The target is a bacterial DUF3791 domain-containing protein, and the sequence used here may be just one domain of it. The site is a mostly helical surface where tyrosines and other hydrophobic side chains lie alongside a run of acidic residues.

Target sequence: MNIDTVDFITYCIGNLSRKLNLCPKEVYHRLKSSGILSGYIIPSYDVLHTFGKDYLVEDLIDYMKEKGVIG

Starting binder, a nanobody (VHH): QVQLVESGGGMVQPGGSLRLSCAASGFTGTALYTSWVRRAPGKGPEWVSVILQRSGGTSYADSVEGRFTISRDNAKNTLYLQMNSLKPEDTALYYCARFTEDPGGETSLYWGQGTQVTVSS

Folding the sequences together gives this model.
Amino acid sequence: MNIDTVDFITYCIGNLSRKLNLCPKEVYHRLKSSGILSGYIIPSYDVLHTFGKDYLVEDLIDYMKEKGVIG
Amino acid sequence: QVQLVESGGGMVQPGGSLRLSCAASGFTGTALYTSWVRRAPGKGPEWVSVILQRSGGTSYADSVEGRFTISRDNAKNTLYLQMNSLKPEDTALYYCARFTEDPGGETSLYWGQGTQVTVSS
Repeated sequence: MNIDTVDFITYCIGNLSRKLNLCPKEVYHRLKSSGILSGYIIPSYDVLHTFGKDYLVEDLIDYMKEKGVIG
Repeated sequence: QVQLVESGGGMVQPGGSLRLSCAASGFTGTALYTSWVRRAPGKGPEWVSVILQRSGGTSYADSVEGRFTISRDNAKNTLYLQMNSLKPEDTALYYCARFTEDPGGETSLYWGQGTQVTVSS
């Protein structure tokens, strides 16, 4: 996994942490356990990094809700 | 049995317009995003536009921003690309691509066969 993808993961976790009021470690665990990290964020870097923050964060929150890892 | 079928391609003069459609059928999984990808002669694939399923957020390649509009009709399971102010550089085979979470939790990218767009005087 290259440095650009690692930076993007960190960006996603940071923005989700702020929006959800969860610490970054907890956000990481929920993204990992739901399969969103490995199945969506990582394989879709080329697409997802082109979106503005608000669209991206809203999309990820809705996916996490669908997976039941947030309320 | 999953299928993506593009239509609406054709020949058009520079400055003209076309509207592409992509009809999705047979999917039991959940879309994560749907997109248009083009391949010009002798070149590799280029993402043209993407729409996120959940947020409805859109993104465009710099070369088409302001000229192309992606949209969808969820009731008809159809993705659209409105292409205005077409240039010869837009000549390409246009594919619909859908990133989907299948019922088992695996994610996959599905492709259609493409529809040809030719912009020529």

All structures and binding outcomes here were computed, not measured. Numbering runs sequentially along each chain rather than following an antibody scheme. Each round changed the best design so far, which I'll call the parent.

In the starting model, the nanobody's CDR1 lay against target Y40, S44, V47 and Y63. CDR2 reached from target T50 and F51 across to E66, while CDR3 met target G39, Y40, Y63 and K67.

Round 1 paired L32F in CDR1 with L52H in CDR2, and predicted affinity turned out far lower. In the parent, binder L32 rested on target Y40 and Y63, and binder L52 on target F51 and D59. The variant could not be placed reliably, so there were no new contacts to read. Rigid rings may have fitted poorly where the leucines sat, but neither change was tested alone.

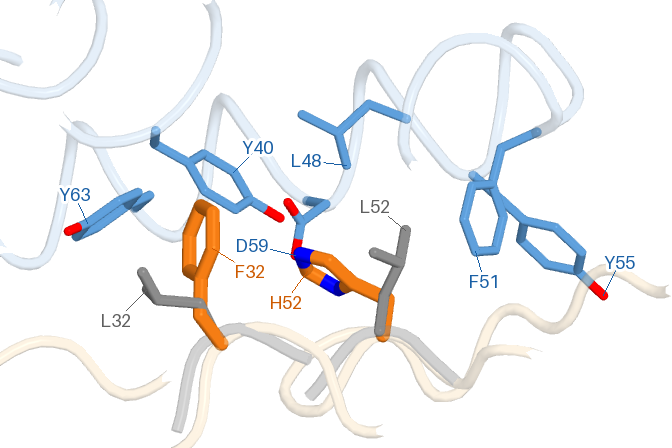
L32F and L52H laid onto the parent's pose near target Y40, F51, D59 and Y63, with old side chains gray, new ones orange and target residues blue. Dashes in these pictures mark polar contacts in a single prediction; the description keeps to bonds found in a majority of the models.

With L32M and T107S applied in round 2, modelled binding was reduced. The methionine still lay against target Y40 and Y63. In CDR3, serine kept the threonine's hydrogen bond to the backbone of target G39 but no longer packed against that residue. The missing methyl group could explain the loss, as could the cost of ordering a flexible methionine.

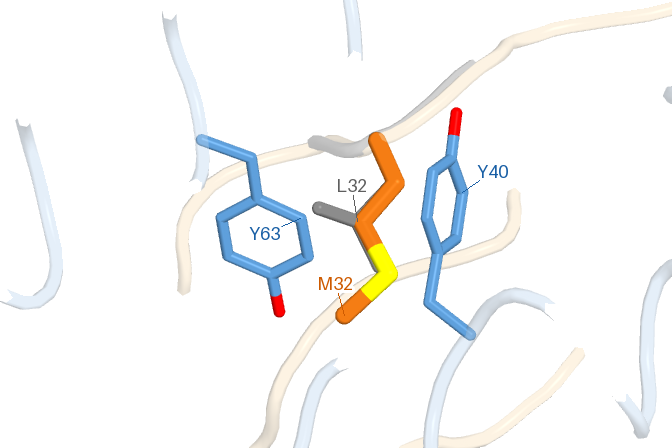
L32M beside target Y40 and Y63.

Per the model, round 3's CDR2 pair, R54N and G57I, lowered affinity for the target. Binder R54 had formed a salt bridge with target E66 and leaned on D62 and Y63, whereas the short, neutral asparagine hardly reached the surface. The isoleucine gained packing on target F51 and Y55, although binder S55 lost contact with target E58 and D59. The lost arginine contacts probably outweighed anything the isoleucine offered.

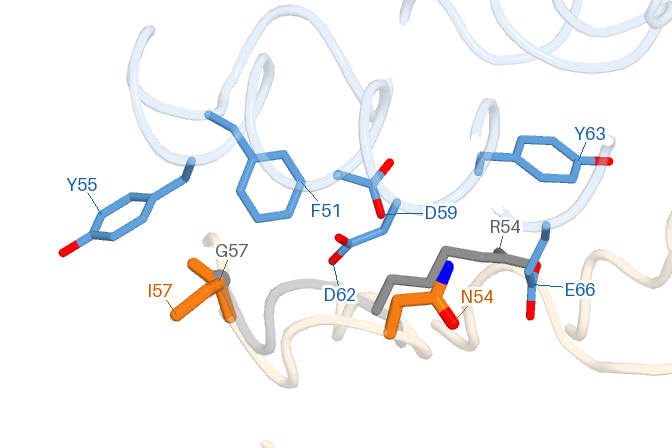
R54N and G57I with target F51, Y55, D62, Y63 and E66.

In round 4, the T30Y and S55Y variant's predicted affinity decreased. Binder position 30, in CDR1, only grazed target E66 with either side chain. At binder position 55, tyrosine packed against target Y55 and E58 but gave up the serine's hydrogen bond to the target Y55 backbone and its contact with D59. That looked like a poor trade, and the starting design remained the parent.

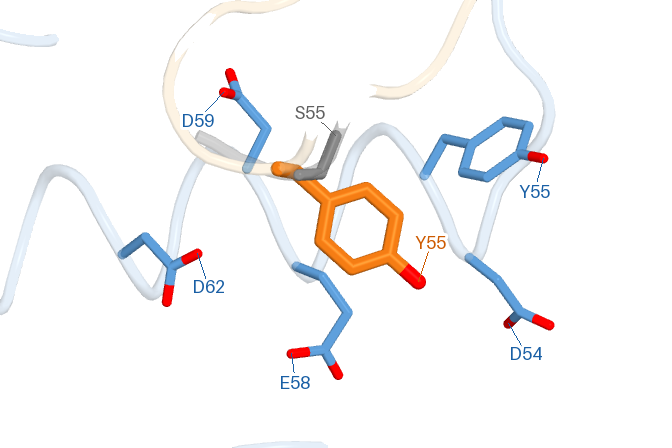
S55Y on the binder, near target Y55, E58, D59 and D62.

Following G57F and T58I in CDR2, computed affinity in round 5 turned out higher. Glycine, having no side chain, had scarcely met the target, while phenylalanine lay against target F51, Y55 and E58. Binder position 58 stayed at the margin. Elsewhere, the binder's framework residue W47 picked up target D46, and binder S55 came away from target E58 and D59. Covering an aromatic patch with another ring is the likeliest explanation, though the two changes were never separated. Both were carried forward.

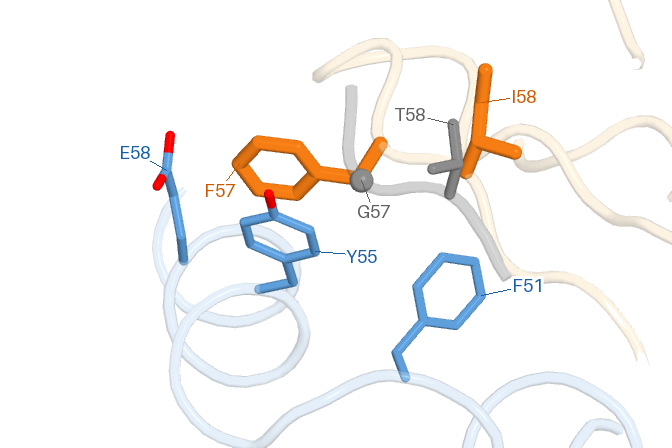
G57F and T58I beside target F51, Y55 and E58.

With E101R and T107S applied to CDR3 in round 6, binding was predicted to be sharply reduced. Binder E101 had packed against and hydrogen-bonded to target Y63, and it formed a salt bridge with K67 despite lying close to the target's E66. Binder T107 had held target G39. No trustworthy pose emerged for the variant. Placing a positive charge beside a lysine is a plausible cause, but the serine may have contributed.

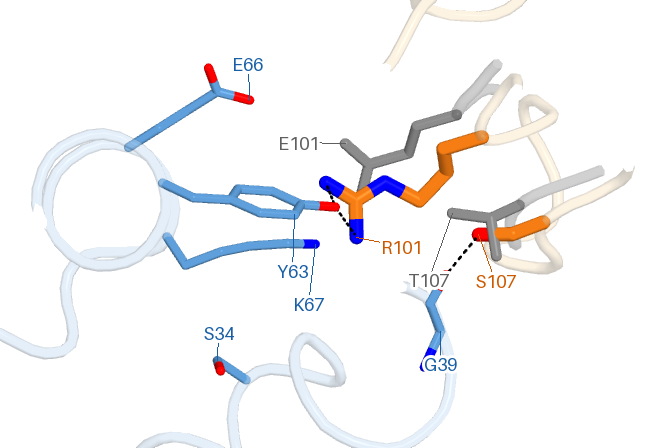
E101R and T107S with target G39, Y63, E66 and K67.

Round 7 brought R54L and I58P, which by the model's estimate lowered affinity. In this parent, binder R54 formed salt bridges with target D59 and E66. Leucine preserved the packing on target D62 and Y63 but could not pair with the acids, and binder W47 also lost target D46. Proline remained as peripheral as the isoleucine, though it may have constrained the backbone. The result suggested that packing alone was not enough at binder position 54.

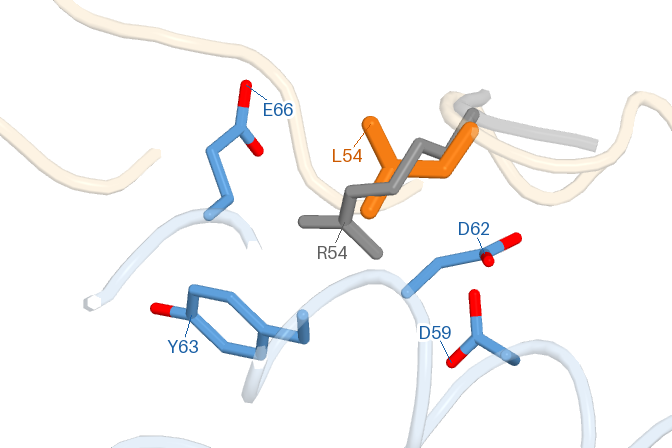
R54L among target D59, D62, Y63 and E66.

In round 8, the S59R variant's modelled affinity decreased steeply. This CDR2 serine had hydrogen-bonded to the side chain and backbone of target T50. Arginine kept the backbone bond and the packing on target T50 and F51, but lost the side-chain bond. Binder W47 also shifted from target D46 and V47 onto T50, and binder R54 lost its bridge to target D59. Since this was a single change, the spot appears to suit a small hydroxyl side chain, with a long one disturbing other contacts.

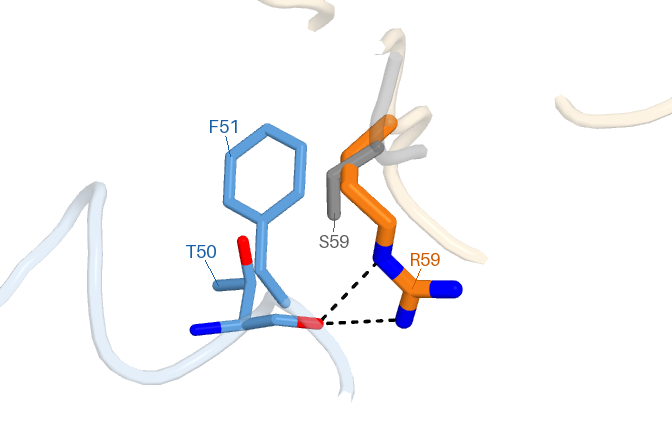
S59R next to target T50 and F51.

Round 9 combined T30R in CDR1 with T100D in CDR3, and predicted affinity came out higher. Neither threonine had made steady contact with the target. The new arginine reached target E66 and formed a salt bridge, while the aspartate still had no lasting partner there. The bridge is the visible explanation, although an indirect effect of binder D100 on its loop cannot be excluded. This variant became the parent.

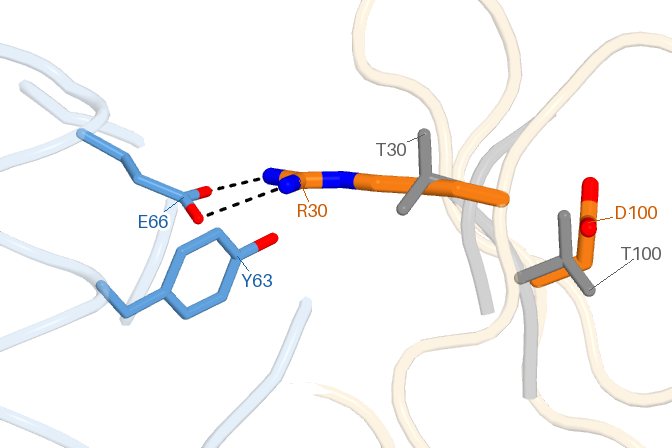
T30R and T100D, shown with target Y63 and E66.

With S55R applied in round 10, modelled binding was greatly enhanced. The CDR2 serine had no steady contact in this parent, whereas arginine formed salt bridges with target E58 and D62. Those acids lie about one helical turn apart, a spacing that a long side chain with a broad, positive tip can span. Binder F99 lost some packing on target G39, apparently a small price. This gain belonged to a single change, and S55R was kept.

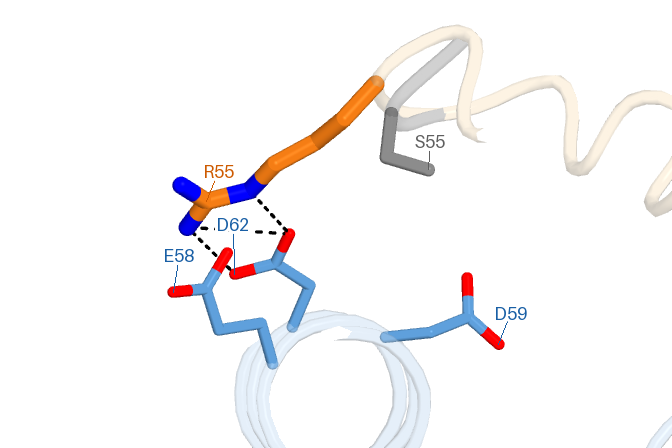
S55R with target E58, D59 and D62.

Per the model, R54Y with T107R lowered affinity in round 11. The tyrosine lay against target D62, Y63 and E66, but the salt bridges to D59 and E66 were gone. Arginine at binder position 107 traded the hydrogen bond to the target G39 backbone for bonds to Y63 and the backbone of S34 and G35, while bringing its charge near target K67. The new hydrogen bonds seemingly did not make up for the poorer charge pairing.

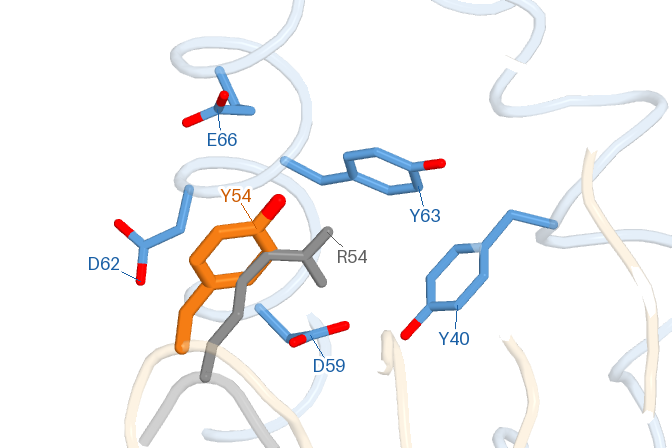
R54Y with target Y40, D59, D62, Y63 and E66.

In round 12, the V50I variant's predicted affinity was roughly maintained. Valine and isoleucine at this CDR2 position both sat against target V47 and F51. There seemed to be room for the extra carbon, but it found no new partner, and the parent kept its valine.

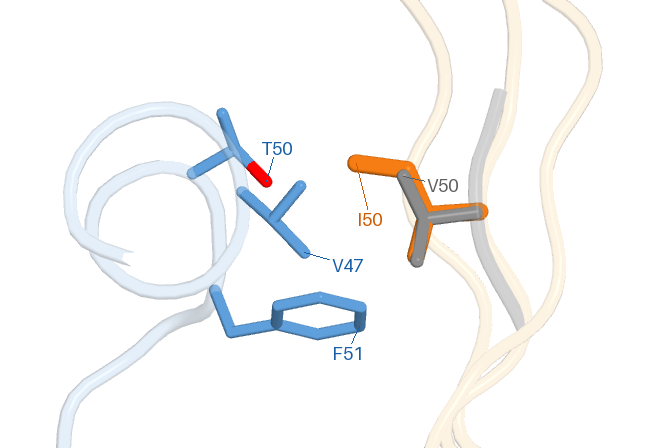
V50I beside target V47, T50 and F51.

Computed affinity following Y33K and E101Y in round 13 turned out far lower. Binder Y33, in CDR1, had nestled against target Y40, S44 and V47 and hydrogen-bonded to S44, while binder E101 had engaged target Y63 and K67. The model found no dependable placement for the variant. Lysine would be a poor substitute for a ring on that largely hydrophobic patch, and tyrosine cannot form the glutamate's salt bridge, so either or both could be responsible.

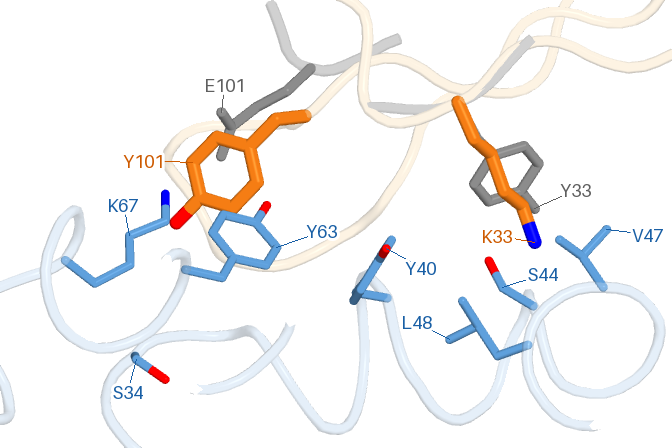
Y33K and E101Y laid onto the parent's pose, with target Y40, S44, V47, Y63 and K67.

With R54N applied alone in round 14, binding was predicted to be greatly reduced. Asparagine made a hydrogen bond to target E66, in place of the arginine's salt bridges to D59 and E66 and its packing on Y63 and E66. This isolated what the earlier paired changes had suggested: binder position 54 probably needs both reach and positive charge.

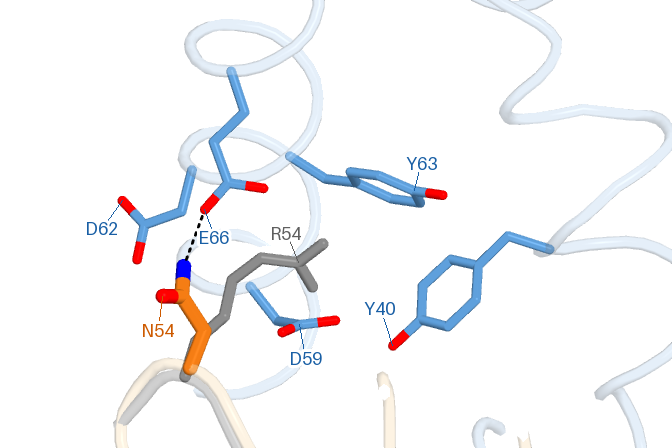
R54N near target Y40, D59, D62, Y63 and E66.

Round 15 introduced R55Y and E101D, which according to the model lowered affinity severely. The tyrosine still touched target E58 and D62 and hydrogen-bonded to D62, but it could not replace the salt bridges. The aspartate retained the glutamate's contacts with target Y63 and K67, while sitting close to the like-charged E66. Binder R54 gained packing and a bridge to target D62 without rescuing the variant. Losing the charge at binder position 55 would fit round 10, though the aspartate may share the blame.

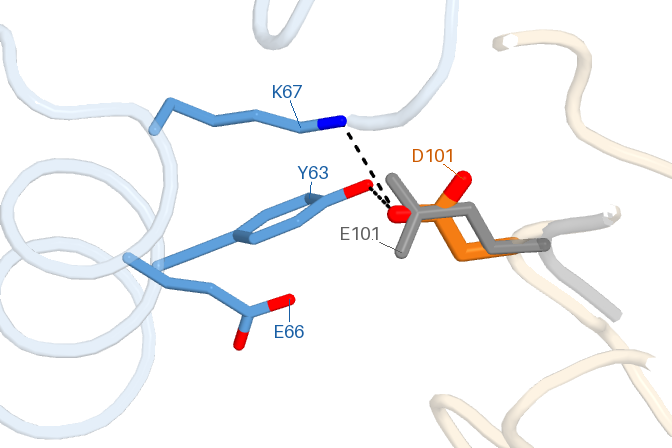
E101D with target Y63, E66 and K67.

In round 16, the R30D and F99I variant's predicted affinity decreased sharply. Aspartate turned a salt bridge with target E66 into a meeting of like charges, and binder E101 now lay near that same acid. In CDR3, isoleucine kept the phenylalanine's contact with target Y40 but lost P43. Binder W47 also slid from target V47 to T50. Repulsion and thinner packing probably both mattered.

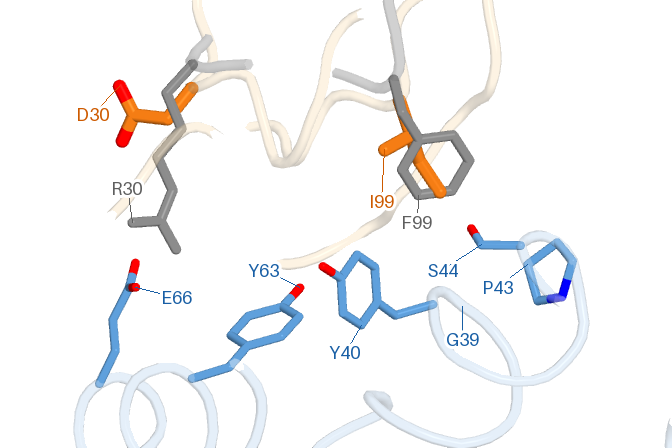
R30D and F99I with target Y40, P43, Y63 and E66.

The best design overall was the one from round 10, carrying T30R, S55R, G57F, T58I and T100D. It was predicted to bind far better than the start, and its interface was modelled with confidence.

Final sequence: QVQLVESGGGMVQPGGSLRLSCAASGFTGRALYTSWVRRAPGKGPEWVSVILQRRGFISYADSVEGRFTISRDNAKNTLYLQMNSLKPEDTALYYCARFDEDPGGETSLYWGQGTQVTVSS

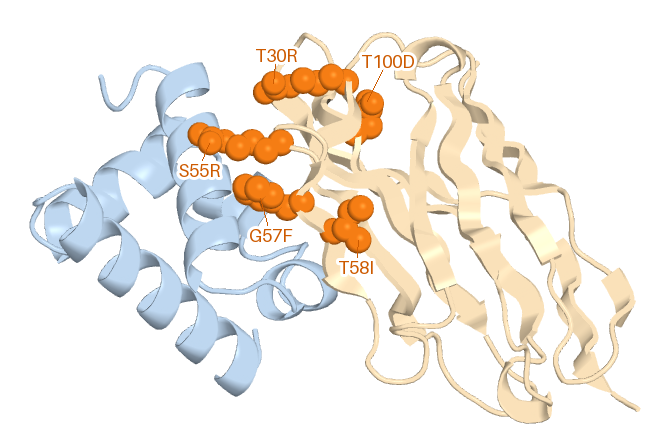
The whole final complex, with the target pale blue, the binder pale orange and side chains that differ from the start as orange spheres.

For this target, the predictions favor long, positive side chains facing the acidic stretch: binder R54 against target D59 and E66, and binder R55 against target E58 and D62. Single changes support both. Binder R30 against target E66 fits the same pattern, with evidence only from paired changes. The preference appears to reverse near target K67, where binder E101 supplies a negative charge and a hydrogen bond to target Y63.

On the hydrophobic part of the site, the favored design uses aromatic and aliphatic side chains. Binder L32, Y33 and F99 surround target Y40, while binder W47, V50, L52 and F57 cover target V47, F51 and Y55, with isoleucine tolerated in place of the binder's valine. Small hydroxyl side chains, binder S59 and T107, provide hydrogen bonds to target T50 and G39 respectively.

The predictions argue against neutral replacements for binder R54 or R55, even ones that preserve packing, and against a bulky arginine at position 59. More tentatively, because these changes came in pairs, they also disfavor an acid at binder position 30, removing the acid at 101, rings in place of L32 and L52, and giving up the rings at 33 and 99.